Designing a nanobody against the phosphatase KdsC

The target is 3-deoxy-D-manno-octulosonate 8-phosphate phosphatase KdsC from Saprospirales: MLKHSSFLDITTFIFDVDGVFTDSQVLVMENGDLLRSMNTRDGQAVKMALHAGYNIVIITKGLSEGVRKRFENLGVAHIYDKVDKKASAFEHFVRLKNISKKEVLYLGDDIPDLEIYPLSGISACPADGSFDNLNQADYICRLKGGMGCVREVIEKVMRIQGKWNF

The starting nanobody, numbered sequentially along its chain, is: QVQLVESGGGSVQAGGSLRLSCAASGYWEDINSIAWFRQAPGKGDERVAVIVLAVGRTNYADSVKGRFTISQDNAKNTVYLQMNSLKPEDTALYYCASQDFGGDSPDPYNWGQGTQVTVSS

Predicted structure:
Amino acid sequence: MLKHSSFLDITTFIFDVDGVFTDSQVLVMENGDLLRSMNTRDGQAVKMALHAGYNIVIITKGLSEGVRKRFENLGVAHIYDKVDKKASAFEHFVRLKNISKKEVLYLGDDIPDLEIYPLSGISACPADGSFDNLNQADYICRLKGGMGCVREVIEKVMRIQGKWNF
Amino acid sequence: QVQLVESGGGSVQAGGSLRLSCAASGYWEDINSIAWFRQAPGKGDERVAVIVLAVGRTNYADSVKGRFTISQDNAKNTVYLQMNSLKPEDTALYYCASQDFGGDSPDPYNWGQGTQVTVSS
């Protein structure tokens, strides 16, 4: 009926950062630094997905050494930060790894993510995503950005595939 | 597994109103969102309204904004689509669909059977 992939087809998760791993809040420091808060349960899910052989990719327009280090410490090898066009980073990754776009679940919360939705196998949006994203996403999360929506989609896919092991 | 049953379809003259119901059996609290889709003759599916149940956020297709209202009744495990100022182009088979937090379906959507709405000139 719809054009989306099955959860069974997913081998790769691609995430935005702000509004997805975070609640879209930043602490603005006097020196111009922007600090973020992230959910530890999302981090556990990322580690479990990597251990089970899934690809985890970050595509963000933001630039933060702390955020990059957080993902590197979780074992994420594919981080596209300070991107101008998210679709270019998406296309680069899928071509680099020779994976089908239908194998990708993309989770994004805001207008810049919309260019990736039609390219991905399953597009997903946190419960508090922009109205435009809620209108277009294949999967609307129960949980909000920064409040576990990343774990929600990882855990759901991995349980459906029988790979949520611990 | 959540089961969805639509009701309230029928025939009405242009300018009239109908209220569709989407009743859920199973774990109501497991449902993330419920959406109404429609399929008009010769056209693809259109999502006309969605409600995110936990927070009550709604969204509408431009084609129905101001005329359709989606709402939830948690006591009856039911979502409604109030359709006002109906036009002949609203004639379609209307489906509700849920997305379930703990569901094990490979499809992101859990579909109802559909209910026909016919709007005559």
């Amino acid at each position: 009926m719809l054009k989306h992939s099955s959860f069974l087809d997913i081998t790769t998760f691609i995430f935005d950062v702000d509004g997805v791993f975070t609640d879209s809040q930043v602490l603005v420091m006097e020196n111009g630094d922007l600090l973020r808060s992230m959910n530890t349960r999302d981090g556990q899910a990322v580690k479990m997905a990597l251990h089970a052989g899934y690809n985890i990719v970050i595509i963000t327009k933001g630039l933060s050494e702390g955020v990059r280090k957080r993902f590197e410490n979780l074992g994420v090898a594919h981080i596209y930060d300070k991107v101008d066009k998210k679709a270019s980073a998406f296309e680069h990754f899928v071509r680099l790894k020779n994976i089908s776009k239908k194998e990708v679940l993309y989770l994004g919360d805001d207008i810049p993510d919309l260019e990736i939705y039609p390219l991905s196998g399953i597009s997903a949006c946190p419960a508090d995503g922009s109205f435009d994203n809620l209108n277009q996403a294949d999967y609307i999360c129960r949980l909000k950005g920064g409040m576990g929506c990343v774990r929600e989609v990882i855990e759901k896919v991995m349980r459906i595939q029988g790979k949520w092991n611990f | 597994q959540v089961q969805l049953v639509e009701s309230g379809g029928g025939s009405v003259q242009a300018g009239g109103s109908l209220r569709l119901s989407c009743a859920a059996s199973g774990y109501w609290e497991d449902i993330n969102s419920i959406a109404w889709f429609r399929q008009a003759p010769g056209k693809g599916d259109e999502r006309v309204a969605v409600i995110v149940l936990a927070v009550g956020r709604t969204n509408y297709a431009d084609s129905v904004k101001g005329r359709f209202t989606i709402s939830q009744d948690n006591a009856k495990n039911t979502v409604y689509l109030q359709m006002n100022s109906l036009k002949p182009e609203d004639t379609a088979l209307y489906y509700c669909a849920s997305q379930d937090f703990g569901g094990d379906s490979p499809d992101p959507y859990n579909w109802g059977q559909g209910t026909q709405v016919t709007v005559s000139s």

All structures and binding effects described here are predicted by computation, not measured in a laboratory.

1. What happens on changing the binder's serine 105 to alanine, where CDR3 only grazes the target's Phe7 and Ile160? The predicted effect is strongly negative. The variant cannot be placed reliably on the target. Such faint contacts do not explain this, but the lost hydroxyl may help shape the loop.

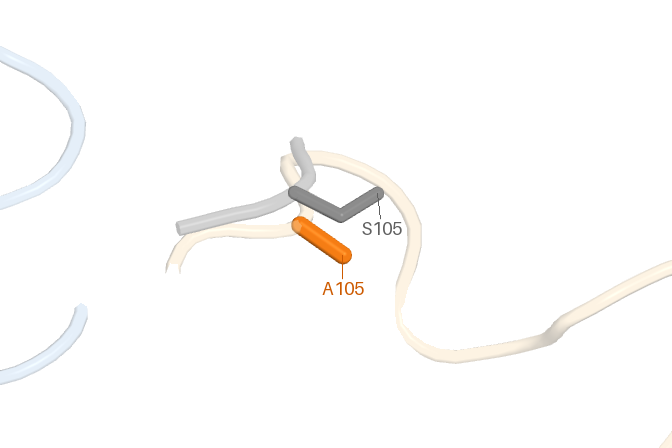
Serine 105 to alanine, with no target residue near enough to draw; close-ups show old side chains in gray, new ones in orange and target residues in blue. Each close-up shows one of several predicted models, with close polar atoms joined by dashes; the discussion ignores those that don't recur across predictions.

2. CDR3's Tyr109 rests against the target's Leu2, so how does tyrosine 109 to aspartate fare? It ranks far worse, and its binding position becomes uncertain. A small, charged side chain is probably a poor substitute for a ring covering leucine.

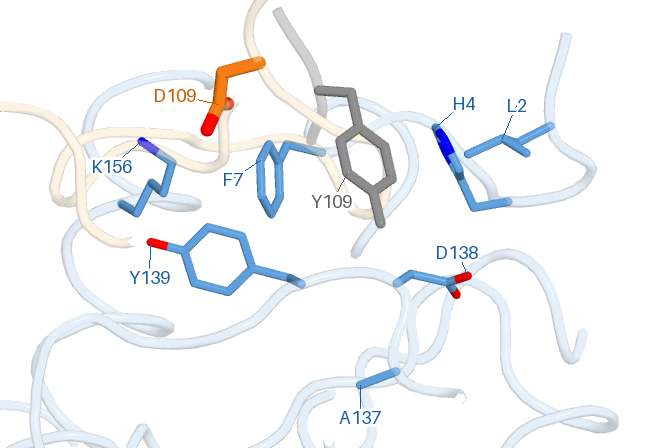
Tyrosine 109 to aspartate, overlaid on the earlier design's pose, with target Leu2, His4, Phe7, Ala137, Asp138, Tyr139 and Lys156.

3. What about threonine 58 to tyrosine, at a CDR2 position that just brushes the target's Phe131? The calculation disfavors it. The ring gets no better hold on Phe131, while in CDR1, Glu29 loses its backbone hydrogen bond to the target's Arg142, and Asn32 lets go of the target's Tyr139 and Cys141. The added bulk may shift how the binder sits.

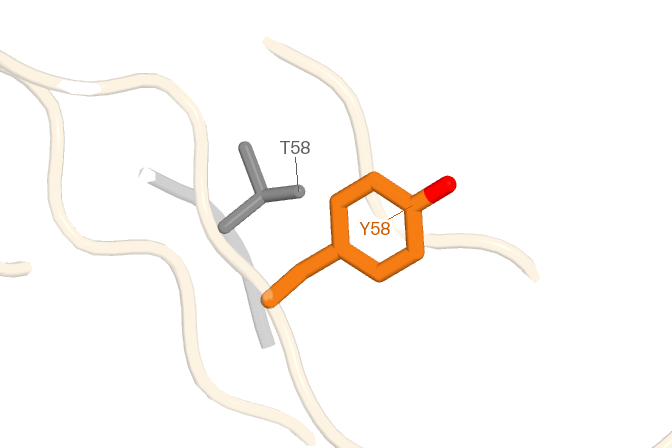
Threonine 58 to tyrosine, with no target residue near enough to draw.

4. Ser33 in CDR1 makes faint contact with the target's Ile140; what does serine 33 to isoleucine do? It comes out far behind in the prediction. The isoleucine does settle against Ile140, but the same Glu29 and Asn32 contacts vanish as in the previous variant. A branched side chain may crowd its neighbors, costing more than the new contact earns.

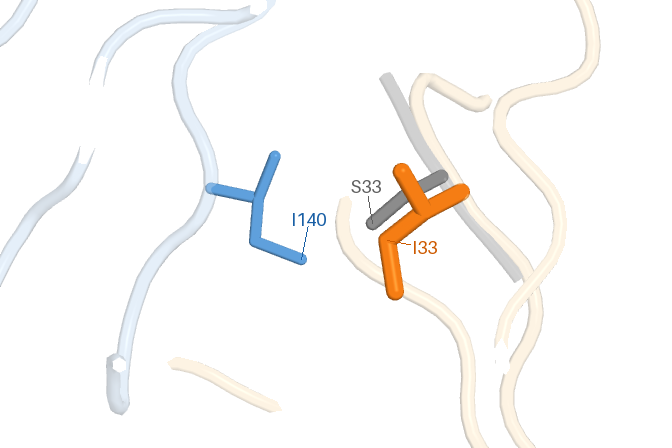
Serine 33 to isoleucine, with target Ile140.

5. How does aspartate 30 to phenylalanine turn out, given that this CDR1 residue hardly reaches the target's Arg142? The swap is expected to hurt badly. No dependable placement emerges. Aspartate may offer a useful negative charge near the arginine, or the ring may disturb the loop.

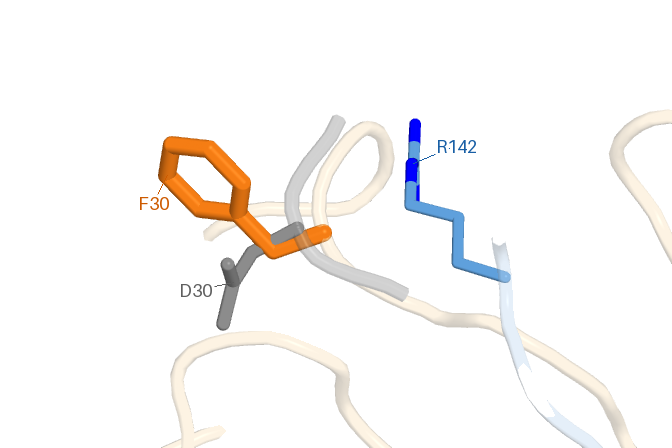
Aspartate 30 to phenylalanine, with target Arg142.

6. CDR3's Phe101 lies against the target's Arg142, Leu143 and Glu152, and its backbone hydrogen-bonds to Lys156. What follows from phenylalanine 101 to arginine? The ranking is much worse, and the modelled complex is unreliable. Although arginine could pair with Glu152, it gives up a flat, nonpolar surface and would put positive charge beside Arg142 and Lys156.

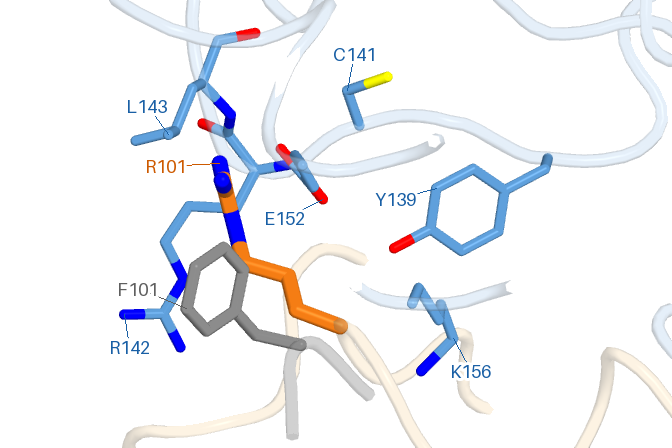
Phenylalanine 101 to arginine, overlaid on the earlier design's pose, with target Tyr139, Cys141, Arg142, Leu143, Glu152 and Lys156.

7. Next door, Gly102 skims the target's Lys156; what is the effect of glycine 102 to arginine? The calculation favors it, and this variant replaces the starting design as the running best. The arginine also only skims Lys156, and the binder's Arg57 loses a hydrogen bond to the backbone of target Asp128. The contacts do not explain the gain, though replacing glycine may steady CDR3.

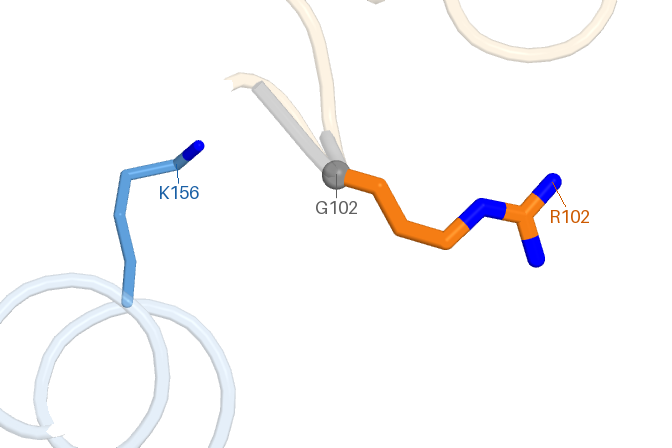
Glycine 102 to arginine, with target Lys156.

8. With Arg102 carried forward, what comes of aspartate 100 to valine, a CDR3 residue whose backbone hydrogen-bonds to the target's Lys156? The prediction puts it far behind the running best. That bond survives and Arg57 regains its bond to target Asp128, but the binder's Phe101 slips off target Leu143. Aspartate may help position the neighboring ring, and its charge may suit the nearby lysine.

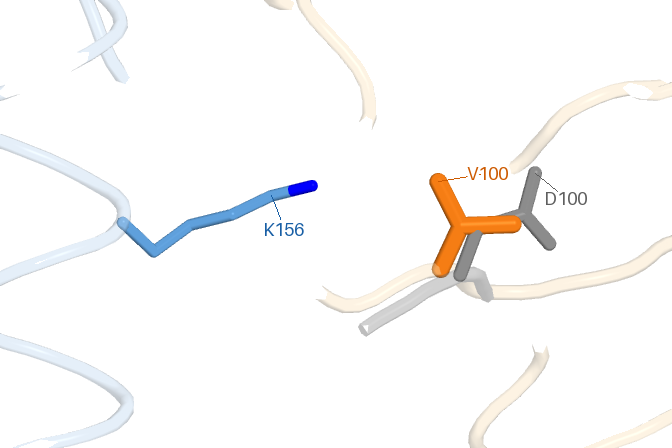
Aspartate 100 to valine, with target Lys156.

9. Back at the binder position grazing the target's Phe7 and Ile160, how does serine 105 to asparagine compare? It ranks about level and is not kept. The contacts remain faint. Since asparagine is tolerated and alanine was not, a polar group may be what the loop needs here.

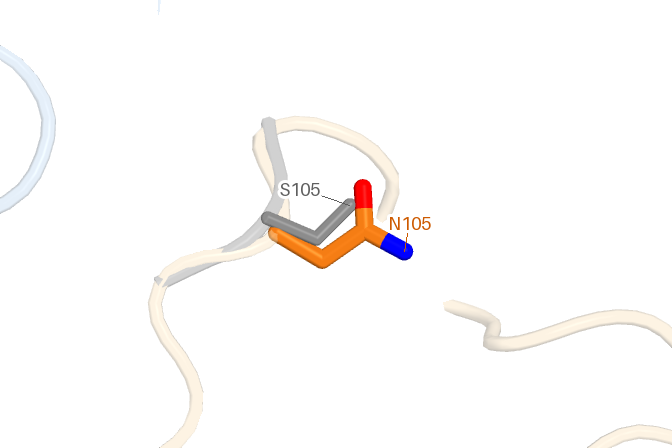
Serine 105 to asparagine, with no target residue near enough to draw.

10. In the running best, CDR3's Asp107 only lightly meets the target's His4 and Phe7, so what does aspartate 107 to valine bring? Its predicted effect is sharply negative. The calculation finds no convincing way to seat this variant. Aspartate hydrogen-bonded to His4 in the starting design and may also support the loop's turn, roles valine is poorly suited to fill.

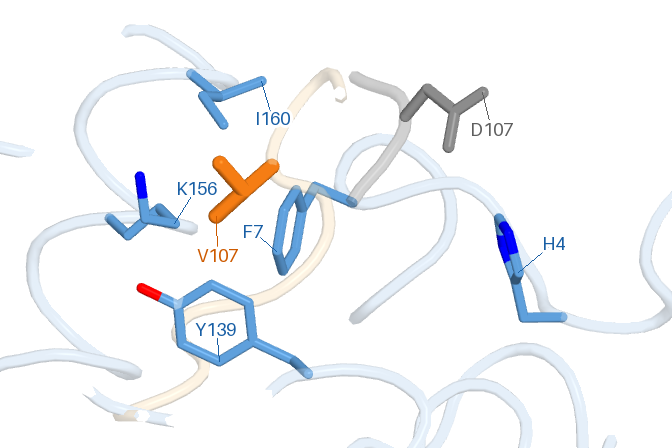
Aspartate 107 to valine, overlaid on the earlier design's pose, with target His4, Phe7, Tyr139, Lys156 and Ile160.

11. Arg57 in CDR2 hydrogen-bonds to the backbone of the target's Ala127 and Gly129 and leans on Asp128 and Leu134. Where does arginine 57 to glycine land? It ranks far worse. Glycine retains only a slight touch on target Asn135, and the binder's Glu29 and Arg47 lose hydrogen bonds to target Arg142 and Leu134, respectively. The long arginine probably anchors this edge of the interface.

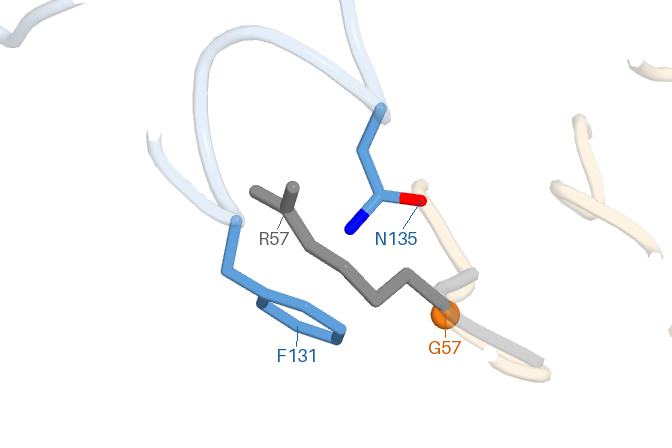
Arginine 57 to glycine, with the old binder overlaid on the new pose, beside target Phe131 and Asn135.

12. CDR2's Asn59 hydrogen-bonds to the backbone of the target's Phe131 and sits against Asn135; what happens with asparagine 59 to methionine? It comes out ahead in the prediction and joins Arg102 in the running best. Methionine gives up the hydrogen bond but spreads across Phe131, Leu134 and Asn135. Elsewhere, the binder's Pro108 picks up target Ser5, and Arg47 loses its bond to Leu134. A flexible, nonpolar side chain likely suits this largely hydrophobic patch.

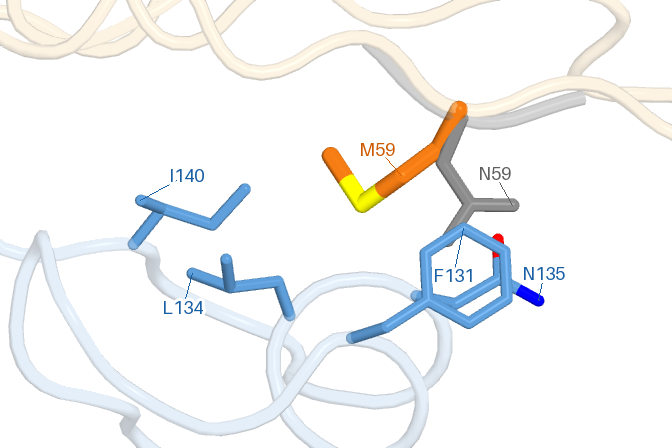
Asparagine 59 to methionine, with target Phe131, Leu134, Asn135 and Ile140.

13. What of proline 106 to glycine, where CDR3 forms a backbone-to-backbone hydrogen bond with the target's Phe7 and rests on Leu8? This swap is expected to hurt. Glycine keeps the Phe7 bond and adds a backbone bond to target Ser6, while the binder's Val52 reaches target Ala127. But the Leu8 contact is gone, and that loss, along with a floppier loop, probably outweighs the additions.

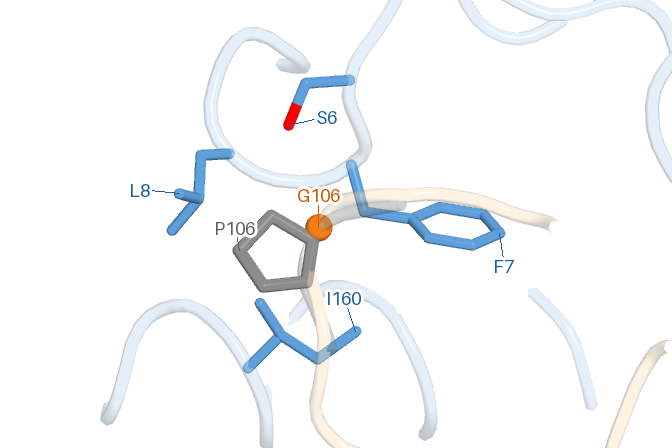
Proline 106 to glycine, with target Ser6, Phe7, Leu8 and Ile160.

14. CDR3's Asp104 scarcely contacts the target's Ile160, so how does reversing its charge, aspartate 104 to arginine, play out? The prediction is essentially unchanged, and the running best stands. The new side chain lies against the target's Arg159, where added contact may be offset by repulsion between like charges.

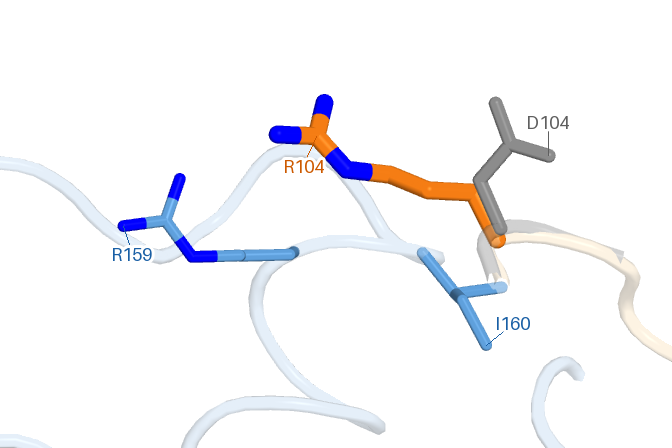
Aspartate 104 to arginine, with target Arg159 and Ile160.

15. Gln99 in CDR3 hydrogen-bonds to the backbone of the target's Asp138 and Ile140 and lies against Tyr139. What does shortening it, glutamine 99 to asparagine, do? The predicted effect is positive, so Asn99 enters the running best. It preserves all those contacts. The binder's Asp30 backbone and Asn32 now hydrogen-bond to target Arg142, and framework Asp45 meets target Leu2, though Pro108 leaves Ser5. The shorter amide may let the surfaces fit more closely.

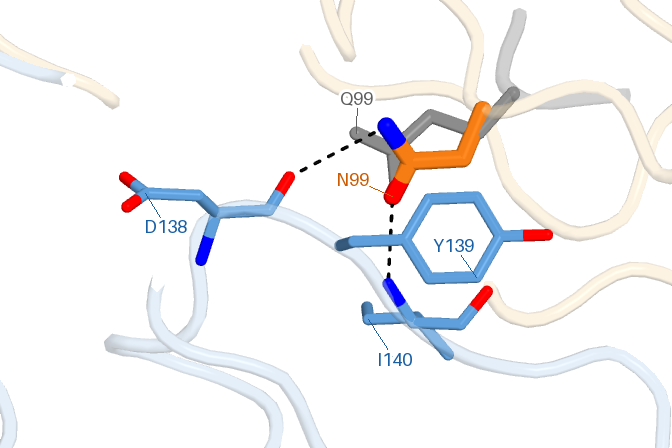
Glutamine 99 to asparagine, with target Asp138, Tyr139 and Ile140.

16. And aspartate 104 to proline, at the CDR3 position just within reach of the target's Ile160? The calculation shows no real preference, and the swap is not kept. Proline touches Ile160 just as lightly. With aspartate, arginine and proline ranking alike, this side chain seems to matter little.

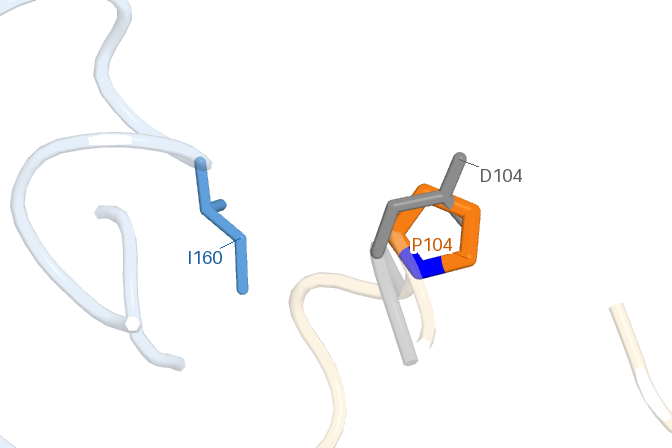
Aspartate 104 to proline, with target Ile160.

The overall best design combines glycine 102 to arginine, asparagine 59 to methionine and glutamine 99 to asparagine. It ranks far better than the start, and its interface is predicted with confidence.

Its sequence is: QVQLVESGGGSVQAGGSLRLSCAASGYWEDINSIAWFRQAPGKGDERVAVIVLAVGRTMYADSVKGRFTISQDNAKNTVYLQMNSLKPEDTALYYCASNDFRGDSPDPYNWGQGTQVTVSS

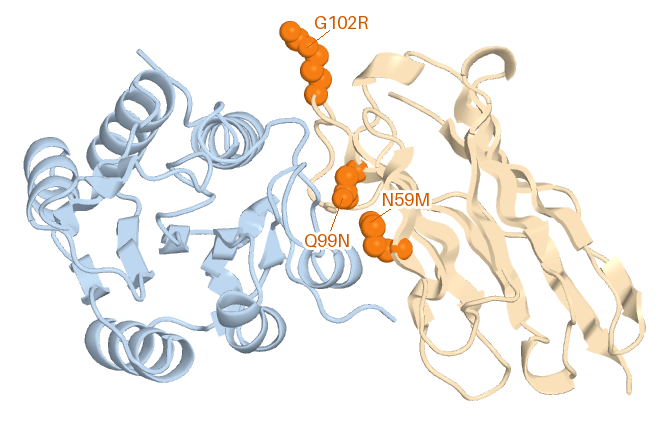
The whole final complex, with the target in pale blue, the binder in pale orange and the side chains that differ from the start as orange spheres.

The predictions favor a binder that pairs nonpolar contact with hydrogen bonds to the target's exposed backbone. The nonpolar contact comes from Phe101 against target Arg142, Leu143 and Glu152, Met59 over Phe131 and Leu134, Pro106 on Leu8, and Tyr109, with framework Phe37 and Trp111, around Leu2. For hydrogen bonding, the predictions prefer a short amide at binder position 99, facing target Asp138 and Ile140, and a long arginine at 57, reaching Gly129. The binder's Asn32 and the backbones of CDR1 and CDR3 hold the target's Arg142 and Lys156.

Among the binder's lightly touching positions, the calculation prefers arginine to glycine at 102, accepts serine or asparagine at 105, and tolerates varied side chains at 104. It disfavors the bulkier residues tried at 33 and 58, nonpolar replacements for the aspartates at 30, 100 and 107, alanine at 105, charged substitutes for the rings at 101 and 109, and glycine at 57 or 106.